# Fitting an antibody to the S1 motif of bS1A

How can one binder satisfy a surface that mixes acidic side chains and arginines with exposed nonpolar groups? Charges need partners when buried, while oily patches need a close fit. This is the problem posed by the S1 motif domain of small ribosomal subunit protein bS1A from Synechocystis sp.

Target: GDIVAGTVFSMESRGALIDIGAKTAAYIPIQEMSINRVDDPEEVLQPNETREFFILTDENEDGQLTLSIR

Starting antibody Fv: VH: QVQLVQSGAEVKKPGSSVKVSCKASGYTFTPSTFSWVRQAPGQGLEYLGYINMGNLLANYNEKFKGRVTITADKSTSTAYMELSSLRSEDTAVYYCARLSYDLKTLIQTMVWGQGTMVTVSS VL: DVVMTQSPLSLPVTLGQPASISCRSSQSLLSSFGYNLLNWFQQRPGQSPRRLIYKASIRDSGVPDRFSGSGSGTDFTLKISRVEAEDVGVYYCMQDKGQPDTFGQGTKLEIK

Backbone model:
């Protein structure tokens, strides 16, 4: 899949919100933050951290993006 | 707006399995998870696990090690929870809850199903 | 597991008076983003739970402003400024910072 740069701006209970410079935020589920089990997503992603993410193919027609580090 | 409808009550024997469904009605296009929580008669709430509807990957409470399987069908907006090797202690109301995010407004919404009574008796 | 301890477990209140429910966690719920991953739920008799508060202090949609949440780290409080008859039920705190999600024992609110 394609790669996009994004900045972590919020950590939610099931994932994180990522600013990718688009009109809407992107979302990374906890399960996509590592190939290993993630008990504390803040061990993987930090506030205002900018990094590259893979874009997962999302069947959502509103153009909402789900991201992955895996 | 979004409503969750769960499958009907079940009576099961020890050692068997039960599969409870939770169907979201209305439009469910936003990123979402379905969580499963149970409540034994007269007792508090206990978390079982959740599934992410975008990637269909589940996360489980390790207390239930290998007995709980959570799956979903995107095309019907339905989540399922299956509990195997049933014991009398598993008698409870099983709830599903959907957590969703509107990525434009960043508003978070939570909706609960009506609950499904599962009774395990010999 | 993160242990959540509520007090009191039973809370009789006179209509129109304030109520306060305490919740303590065995580990800090404060994220590095500066908010606490602590939720409050209400369960009216015979009904499913309903979330009232998330991130310790944010009211969910449709929740009356007489409900407020406060606290940080390990100590949290749910307050009802003026109890109404419809507020009867059991109130639970719940953390979703540590795996698995865990609930407090519940506080039964009754009108005396």
């Amino acid at each position: 899949g394609d790669i996009v740069a994004g900045t972590v701006f919020s950590m939610e209970s099931r994932g994180a919100l990522i600013d990718i410079g688009a009109k809407t935020a992107a979302y990374i589920p906890i399960q996509e933050m590592s190939i290993n089990r993630v008990d504390d997503p803040e061990e993987v992603l930090q506030p205002n951290e900018t990094r590259e993410f893979f874009i997962l193919t999302d069947e959502n027609e509103d153009g909402q993006l789900t991201l992955s580090i895996r | 707006q979004v409503q969750l409808v769960q499958s009907g009550a079940e009576v099961k024997k020890p050692g068997s399995s039960v599969k409870v469904s939770c169907k979201a009605s209305g439009y469910t296009f936003t990123p979402s998870t379905f969580s499963w929580v149970r409540q034994a008669p007269g007792q508090g709430l206990e978390y079982l696990g959740y599934i992410n509807m975008g990637n269909l990957l589940a996360n489980y409470n390790e207390k239930f090690k290998g007995r709980v399987t959570i799956t979903a069908d995107k095309s019907t907006s339905t989540a399922y929870m299956e509990l195997s090797s049933l014991r009398s202690e598993d008698t409870a109301v099983y709830y599903c809850a959907r957590l969703s995010y509107d990525l434009k407004t960043l508003i978070q919404t939570m909706v609960w199903g009506q609950g499904t009574m599962v009774t395990v008796s010999s | 597991d993160v242990v959540m301890t509520q007090s009191p477990l039973s809370l009789p209140v006179t209509l129109g008076q304030p109520a306060s429910i305490s919740c303590r966690s065995s580990q800090s719920l404060l994220s590095s983003f500066g908010y606490n991953l602590l939720n409050w739920f209400q369960q009216r008799p015979g009904q499913s739970p309903r979330r009232l508060i998330y991130k310790a202090s944010i009211r969910d949609s449709g929740v009356p402003d007489r409900f407020s949440g406060s606290g940080s780290g390990t100590d949290f409080t749910l307050k009802i400024s003026r109890v109404e008859a419809e507020d009867v039920g059991v109130y639970y705190c719940m953390q979703d910072k540590g795996q698995p999600d865990t609930f407090g024992q519940g506080t039964k609110l009754e009108i005396k």

Every structure and outcome here is computed, and nothing has been measured. HC and LC mark the antibody's heavy and light chains, each numbered sequentially. Each round builds on, and is compared with, the best design so far.

## Round 1: HC F29H + HC N52Q

Problem: What do HC F29H + HC N52Q do in CDR-H1 and CDR-H2?

Solution: The variant ranks about level, so the start stays. HC H29 keeps the backbone hydrogen bond to target N60. HC Q52 still meets target P29 and adds hydrogen bonds to target Y27 and the R14 backbone, without evident benefit.

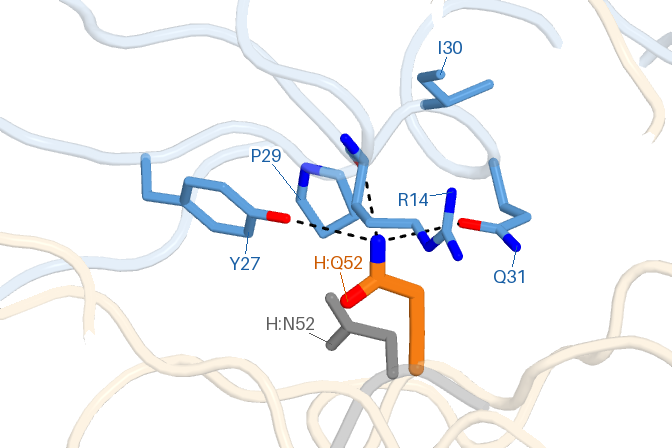
HC N52Q, old side chain gray and new orange, with target R14, Y27 and P29 in blue. Here and below, any dashes link polar atoms that lie close in one sampled model; the text follows the consensus of the predictions, so the two can differ.

## Round 2: HC G54V + LC S31N

Problem: How do HC G54V + LC S31N fare in CDR-H2 and CDR-L1?

Solution: They are predicted to strengthen binding greatly and are kept. Where glycine had no lasting contact, HC V54 lies against target Y27, P29 and T66, and HC N52 gains a hydrogen bond to that tyrosine. LC N31 grazes target M11 as well as E42. Neither substitution can take sole credit.

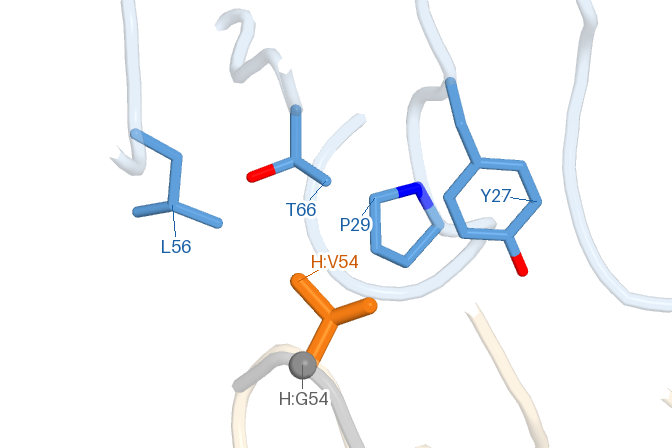
HC G54V with target Y27, P29 and T66.

## Round 3: HC Y101K + HC L106I + LC Y35D

Problem: What follows from HC Y101K + HC L106I + LC Y35D, in CDR-H3 and CDR-L1?

Solution: The variant ranks far lower. HC K101 forms a salt bridge with target E12 but gives up aromatic packing against target E12 and Y27. HC I106 shifts from target F9 to L17, and LC D35 loses faint contacts with target S10 and M11.

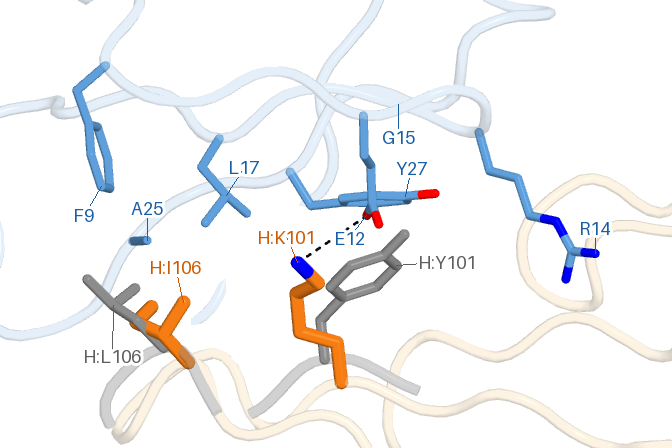
HC Y101K + HC L106I with target F9, E12, L17 and Y27.

## Round 4: HC Y101S

Problem: What does HC Y101S do alone?

Solution: It is computed to be strongly unfavorable. The complex cannot be modelled reliably, but serine is probably too small to replace a ring spanning target E12 and Y27.

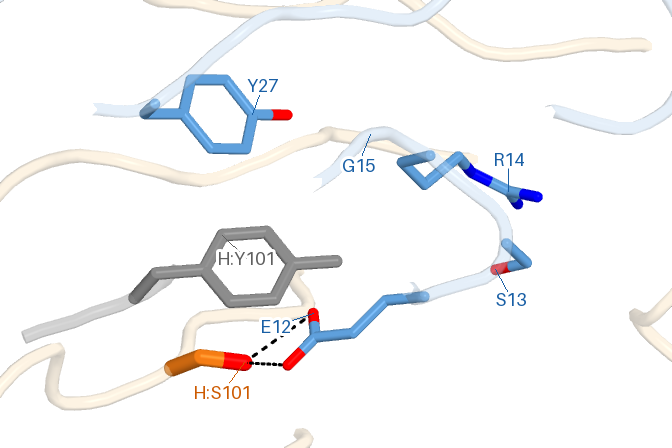
HC Y101S with target E12 and Y27.

## Round 5: LC Y35G

Problem: How does CDR-L1 respond to LC Y35G?

Solution: The variant is predicted to bind more tightly and is carried forward. Tyrosine only brushed target S10 and M11, and glycine makes no stable contact. Elsewhere, HC K104 reaches target D62 while HC N55 loses packing with target E32. These shifts do not clearly explain the gain.

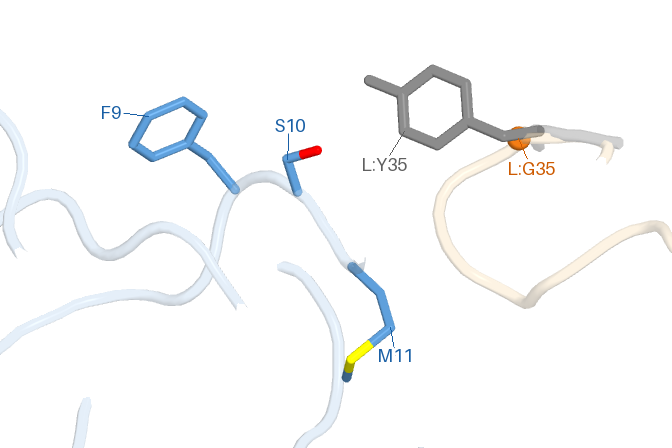
LC Y35G with target S10 and M11.

## Round 6: HC S35G + LC N31I + LC D96Y

Problem: What happens when HC S35G + LC N31I + LC D96Y replace three small polar residues?

Solution: By the model, binding becomes far less likely. The three positions lose hydrogen bonds to target R14, the M11 backbone and S13, respectively. LC I31 and LC Y96 offer packing instead, apparently a poor exchange.

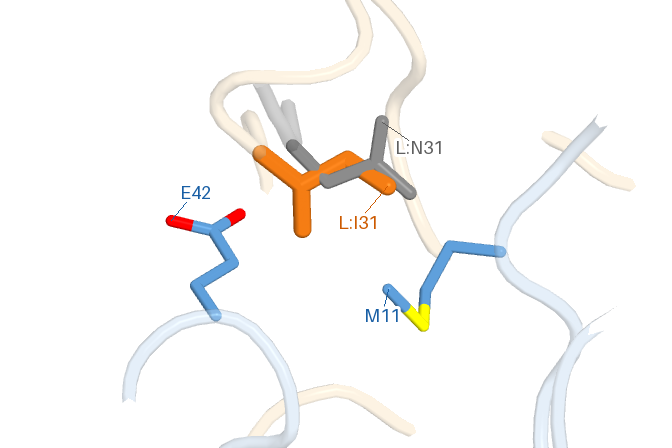
LC N31I with target M11 and E42.

## Round 7: HC M53E + HC V54G

Problem: Where do HC M53E + HC V54G leave the design?

Solution: Predicted binding hardly changes, and the pair is not kept. HC position 53 stays clear of the target, while glycine gives up the packing against target Y27, P29 and T66. Unless glutamate compensates, valine matters less than its contacts suggest.

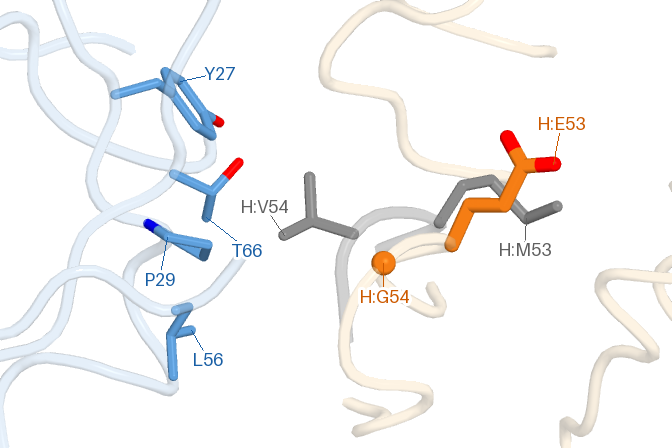
HC M53E + HC V54G with target Y27, P29 and T66.

## Round 8: LC D96S

Problem: What is the effect of LC D96S in CDR-L3?

Solution: It is predicted to weaken binding sharply. Aspartate rests against target S13 and hydrogen-bonds to it. Shorter, neutral serine may be a poorer partner, though its modelled placement is too uncertain to tell.

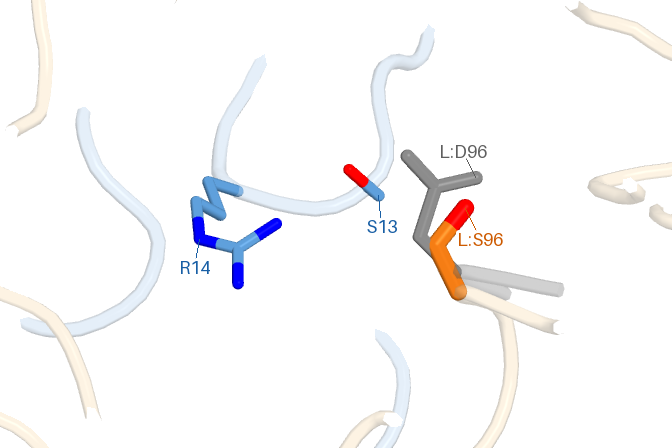
LC D96S with target S13 and R14.

## Round 9: HC F29W + HC L103R + HC L106K

Problem: How do HC F29W + HC L103R + HC L106K fare?

Solution: Together they rank much lower. HC R103 bonds to the target L65 backbone but loses leucine's main-chain hydrogen bond with target A25. HC K106 leaves target F9, and HC W29 loses a backbone bond to target Q64. Charges may suit the two leucine sites poorly.

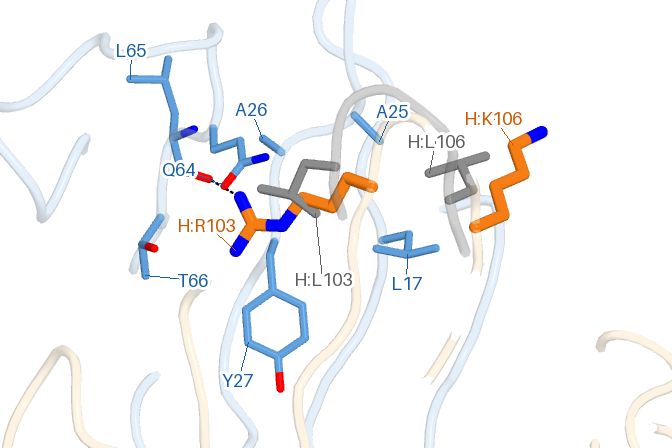
HC L103R + HC L106K with target A25, Y27 and L65.

## Round 10: HC S35W + HC Y50Q + LC D101W

Problem: What do HC S35W + HC Y50Q + LC D101W do together?

Solution: The set is computed to be highly unfavorable and yields no trustworthy structure. The original residues give target R14 a hydrogen bond, aromatic packing and a salt bridge, respectively. Disturbing that enclosure is a plausible cause.

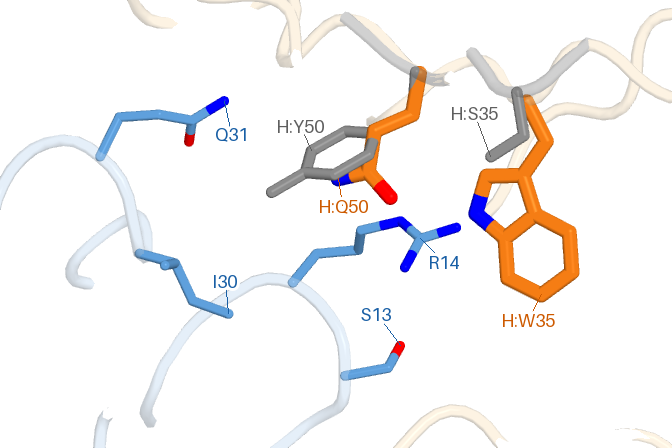
HC S35W + HC Y50Q, laid onto the earlier design's pose, with target R14 and Q31.

## Round 11: LC D96E

Problem: What happens when LC D96E lengthens the side chain but keeps its charge?

Solution: The variant is predicted to bind more weakly. Glutamate retains both interactions with target S13, while HC L103 loses contact with target A26. The extra length may nudge the wider fit.

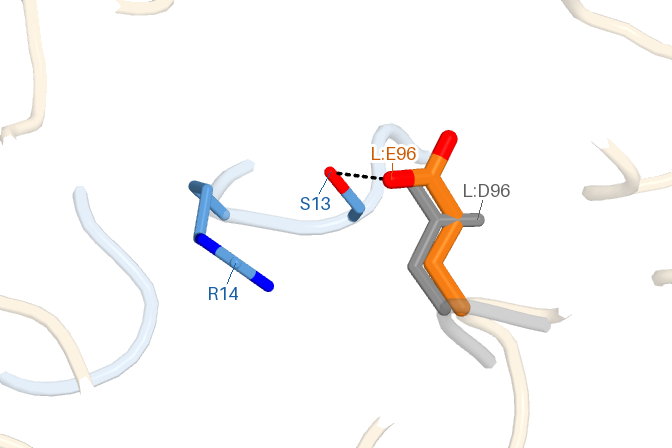
LC D96E with target S13 and R14.

## Round 12: HC N52D + LC S32K + LC G35D

Problem: How do the added charges of HC N52D + LC S32K + LC G35D play out?

Solution: They are computed to be favorable, and all are kept. HC D52 preserves the contacts with target Y27 and P29. LC K32 trades serine's side-chain bond to target E42 for packing and reaches target Q46 with a hydrogen bond. LC D35 sits near target E12, a possible repulsion, so not every change need be helping.

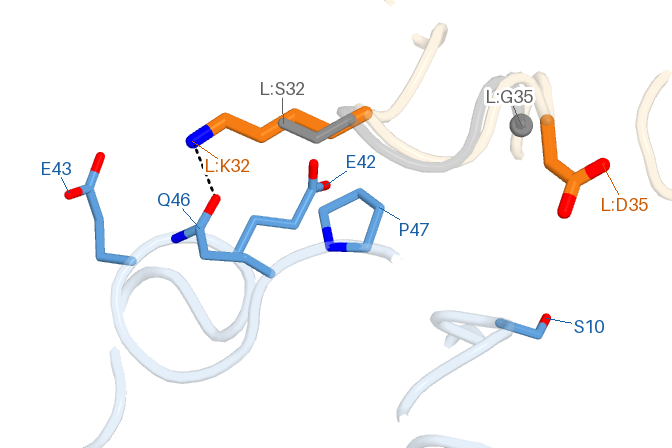
LC S32K + LC G35D with target S10, E42 and Q46.

## Round 13: HC D52A + HC L57Y

Problem: What do HC D52A + HC L57Y bring to CDR-H2?

Solution: The pair ranks lower. Alanine cannot keep aspartate's hydrogen bond to target Y27 and also loses target P29. HC Y57 lies against target Q31 as leucine did, which points tentatively to alanine as the cost.

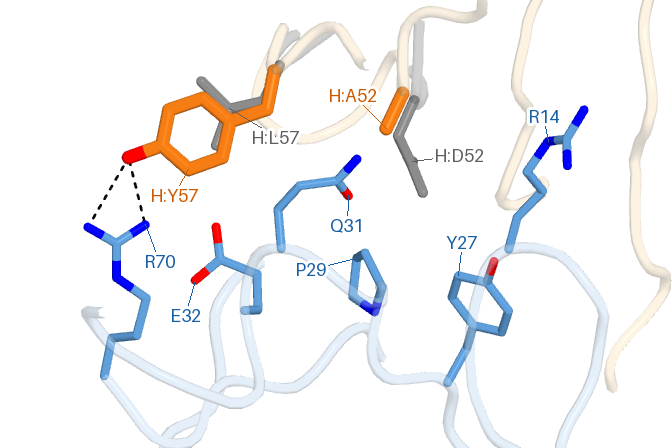
HC D52A + HC L57Y with target Y27, P29 and Q31.

## Round 14: HC D52L + LC K32S

Problem: What comes of HC D52L + LC K32S?

Solution: Much weaker binding is predicted. HC L52 touches target P29 but cannot hydrogen-bond to Y27, and HC V54 loses both those target residues. LC S32 regains its side-chain bond to target E42 but misses Q46.

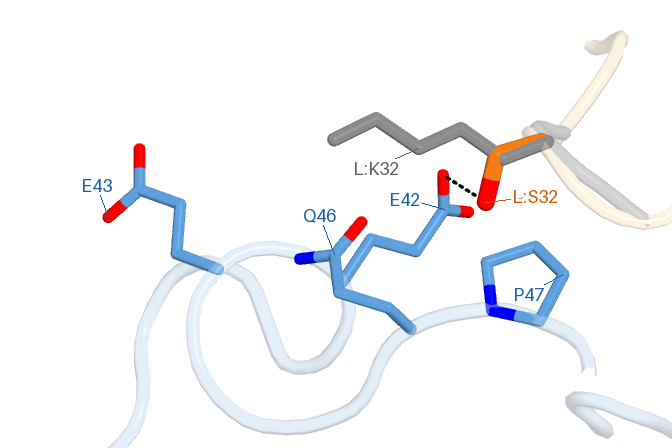
LC K32S with target E42, Q46 and P47.

## Round 15: LC L37F + LC K97L + LC Q99Y

Problem: How do LC L37F + LC K97L + LC Q99Y fare in CDR-L1 and CDR-L3?

Solution: The model finds this variant less likely to bind. LC F37 presses on target M11, E12 and S13, which leucine only skimmed. LC L97 still grazes target E42, and LC Y99 drifts from target R14. HC L103 loses target A26 and Y27, so closer packing here may cost fit elsewhere.

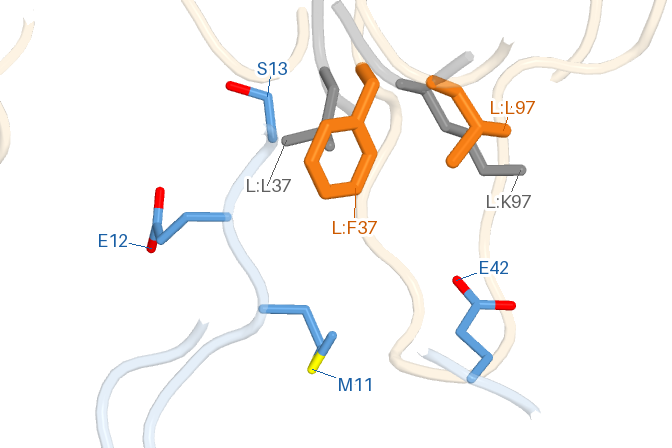
LC L37F + LC K97L with target M11, E12, S13 and E42.

## Round 16: HC D52S + LC K32S + LC K97L

Problem: What results from HC D52S + LC K32S + LC K97L?

Solution: They are predicted to weaken binding. HC S52 loses the hydrogen bond to target Y27, LC S32 the one to target Q46, and LC L97 a faint contact with target E42. The missing bonds may explain the drop.

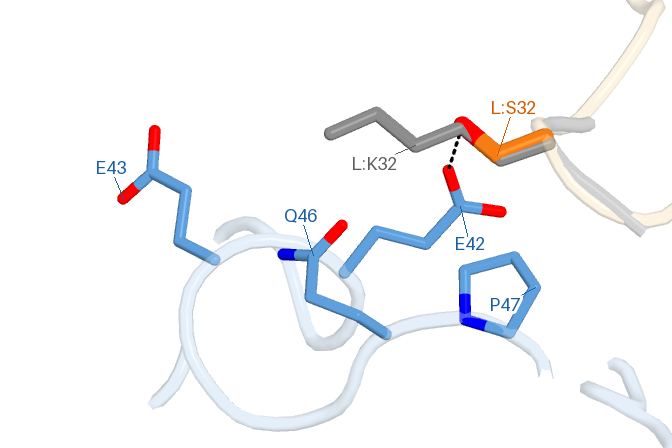
LC K32S with target E42, E43 and Q46.

## The resulting design

The best design comes from round 12 and ranks far above the start, with a confidently predicted interface. It carries HC N52D + HC G54V + LC S31N + LC S32K + LC Y35D.

Final design: VH: QVQLVQSGAEVKKPGSSVKVSCKASGYTFTPSTFSWVRQAPGQGLEYLGYIDMVNLLANYNEKFKGRVTITADKSTSTAYMELSSLRSEDTAVYYCARLSYDLKTLIQTMVWGQGTMVTVSS VL: DVVMTQSPLSLPVTLGQPASISCRSSQSLLNKFGDNLLNWFQQRPGQSPRRLIYKASIRDSGVPDRFSGSGSGTDFTLKISRVEAEDVGVYYCMQDKGQPDTFGQGTKLEIK

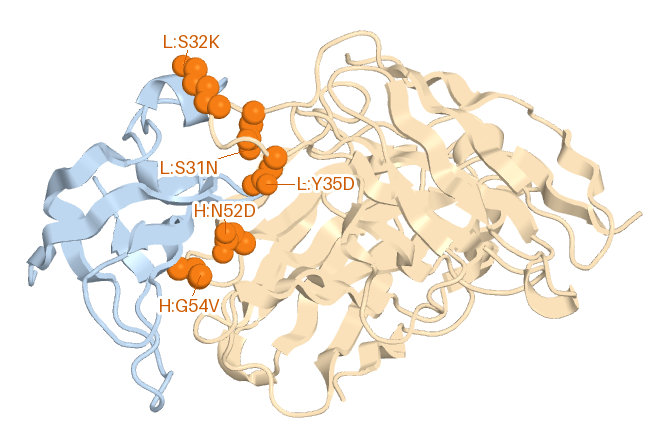
The whole complex, target pale blue and binder pale orange, with side chains that differ from the start as orange spheres.

## What this target wants

Single substitutions give the clearest guidance. The predictions favor tyrosine at HC 101 against target E12 and Y27, aspartate over serine or glutamate at LC 96 beside target S13, and glycine over tyrosine at LC 35, where the best design has aspartate.

Grouped substitutions suggest keeping HC S35, HC Y50 and LC D101 around target R14, with leucines at HC 103 and HC 106 against target A25 and F9. They also favor hydrogen-bonding side chains at HC 52, LC 31 and LC 32, facing target Y27, the M11 backbone and Q46. Valine at HC 54 appears optional.

The predictions argue against crowding target R14, putting charges at the CDR-H3 leucine sites, and trading well-placed hydrogen bonds for bulk.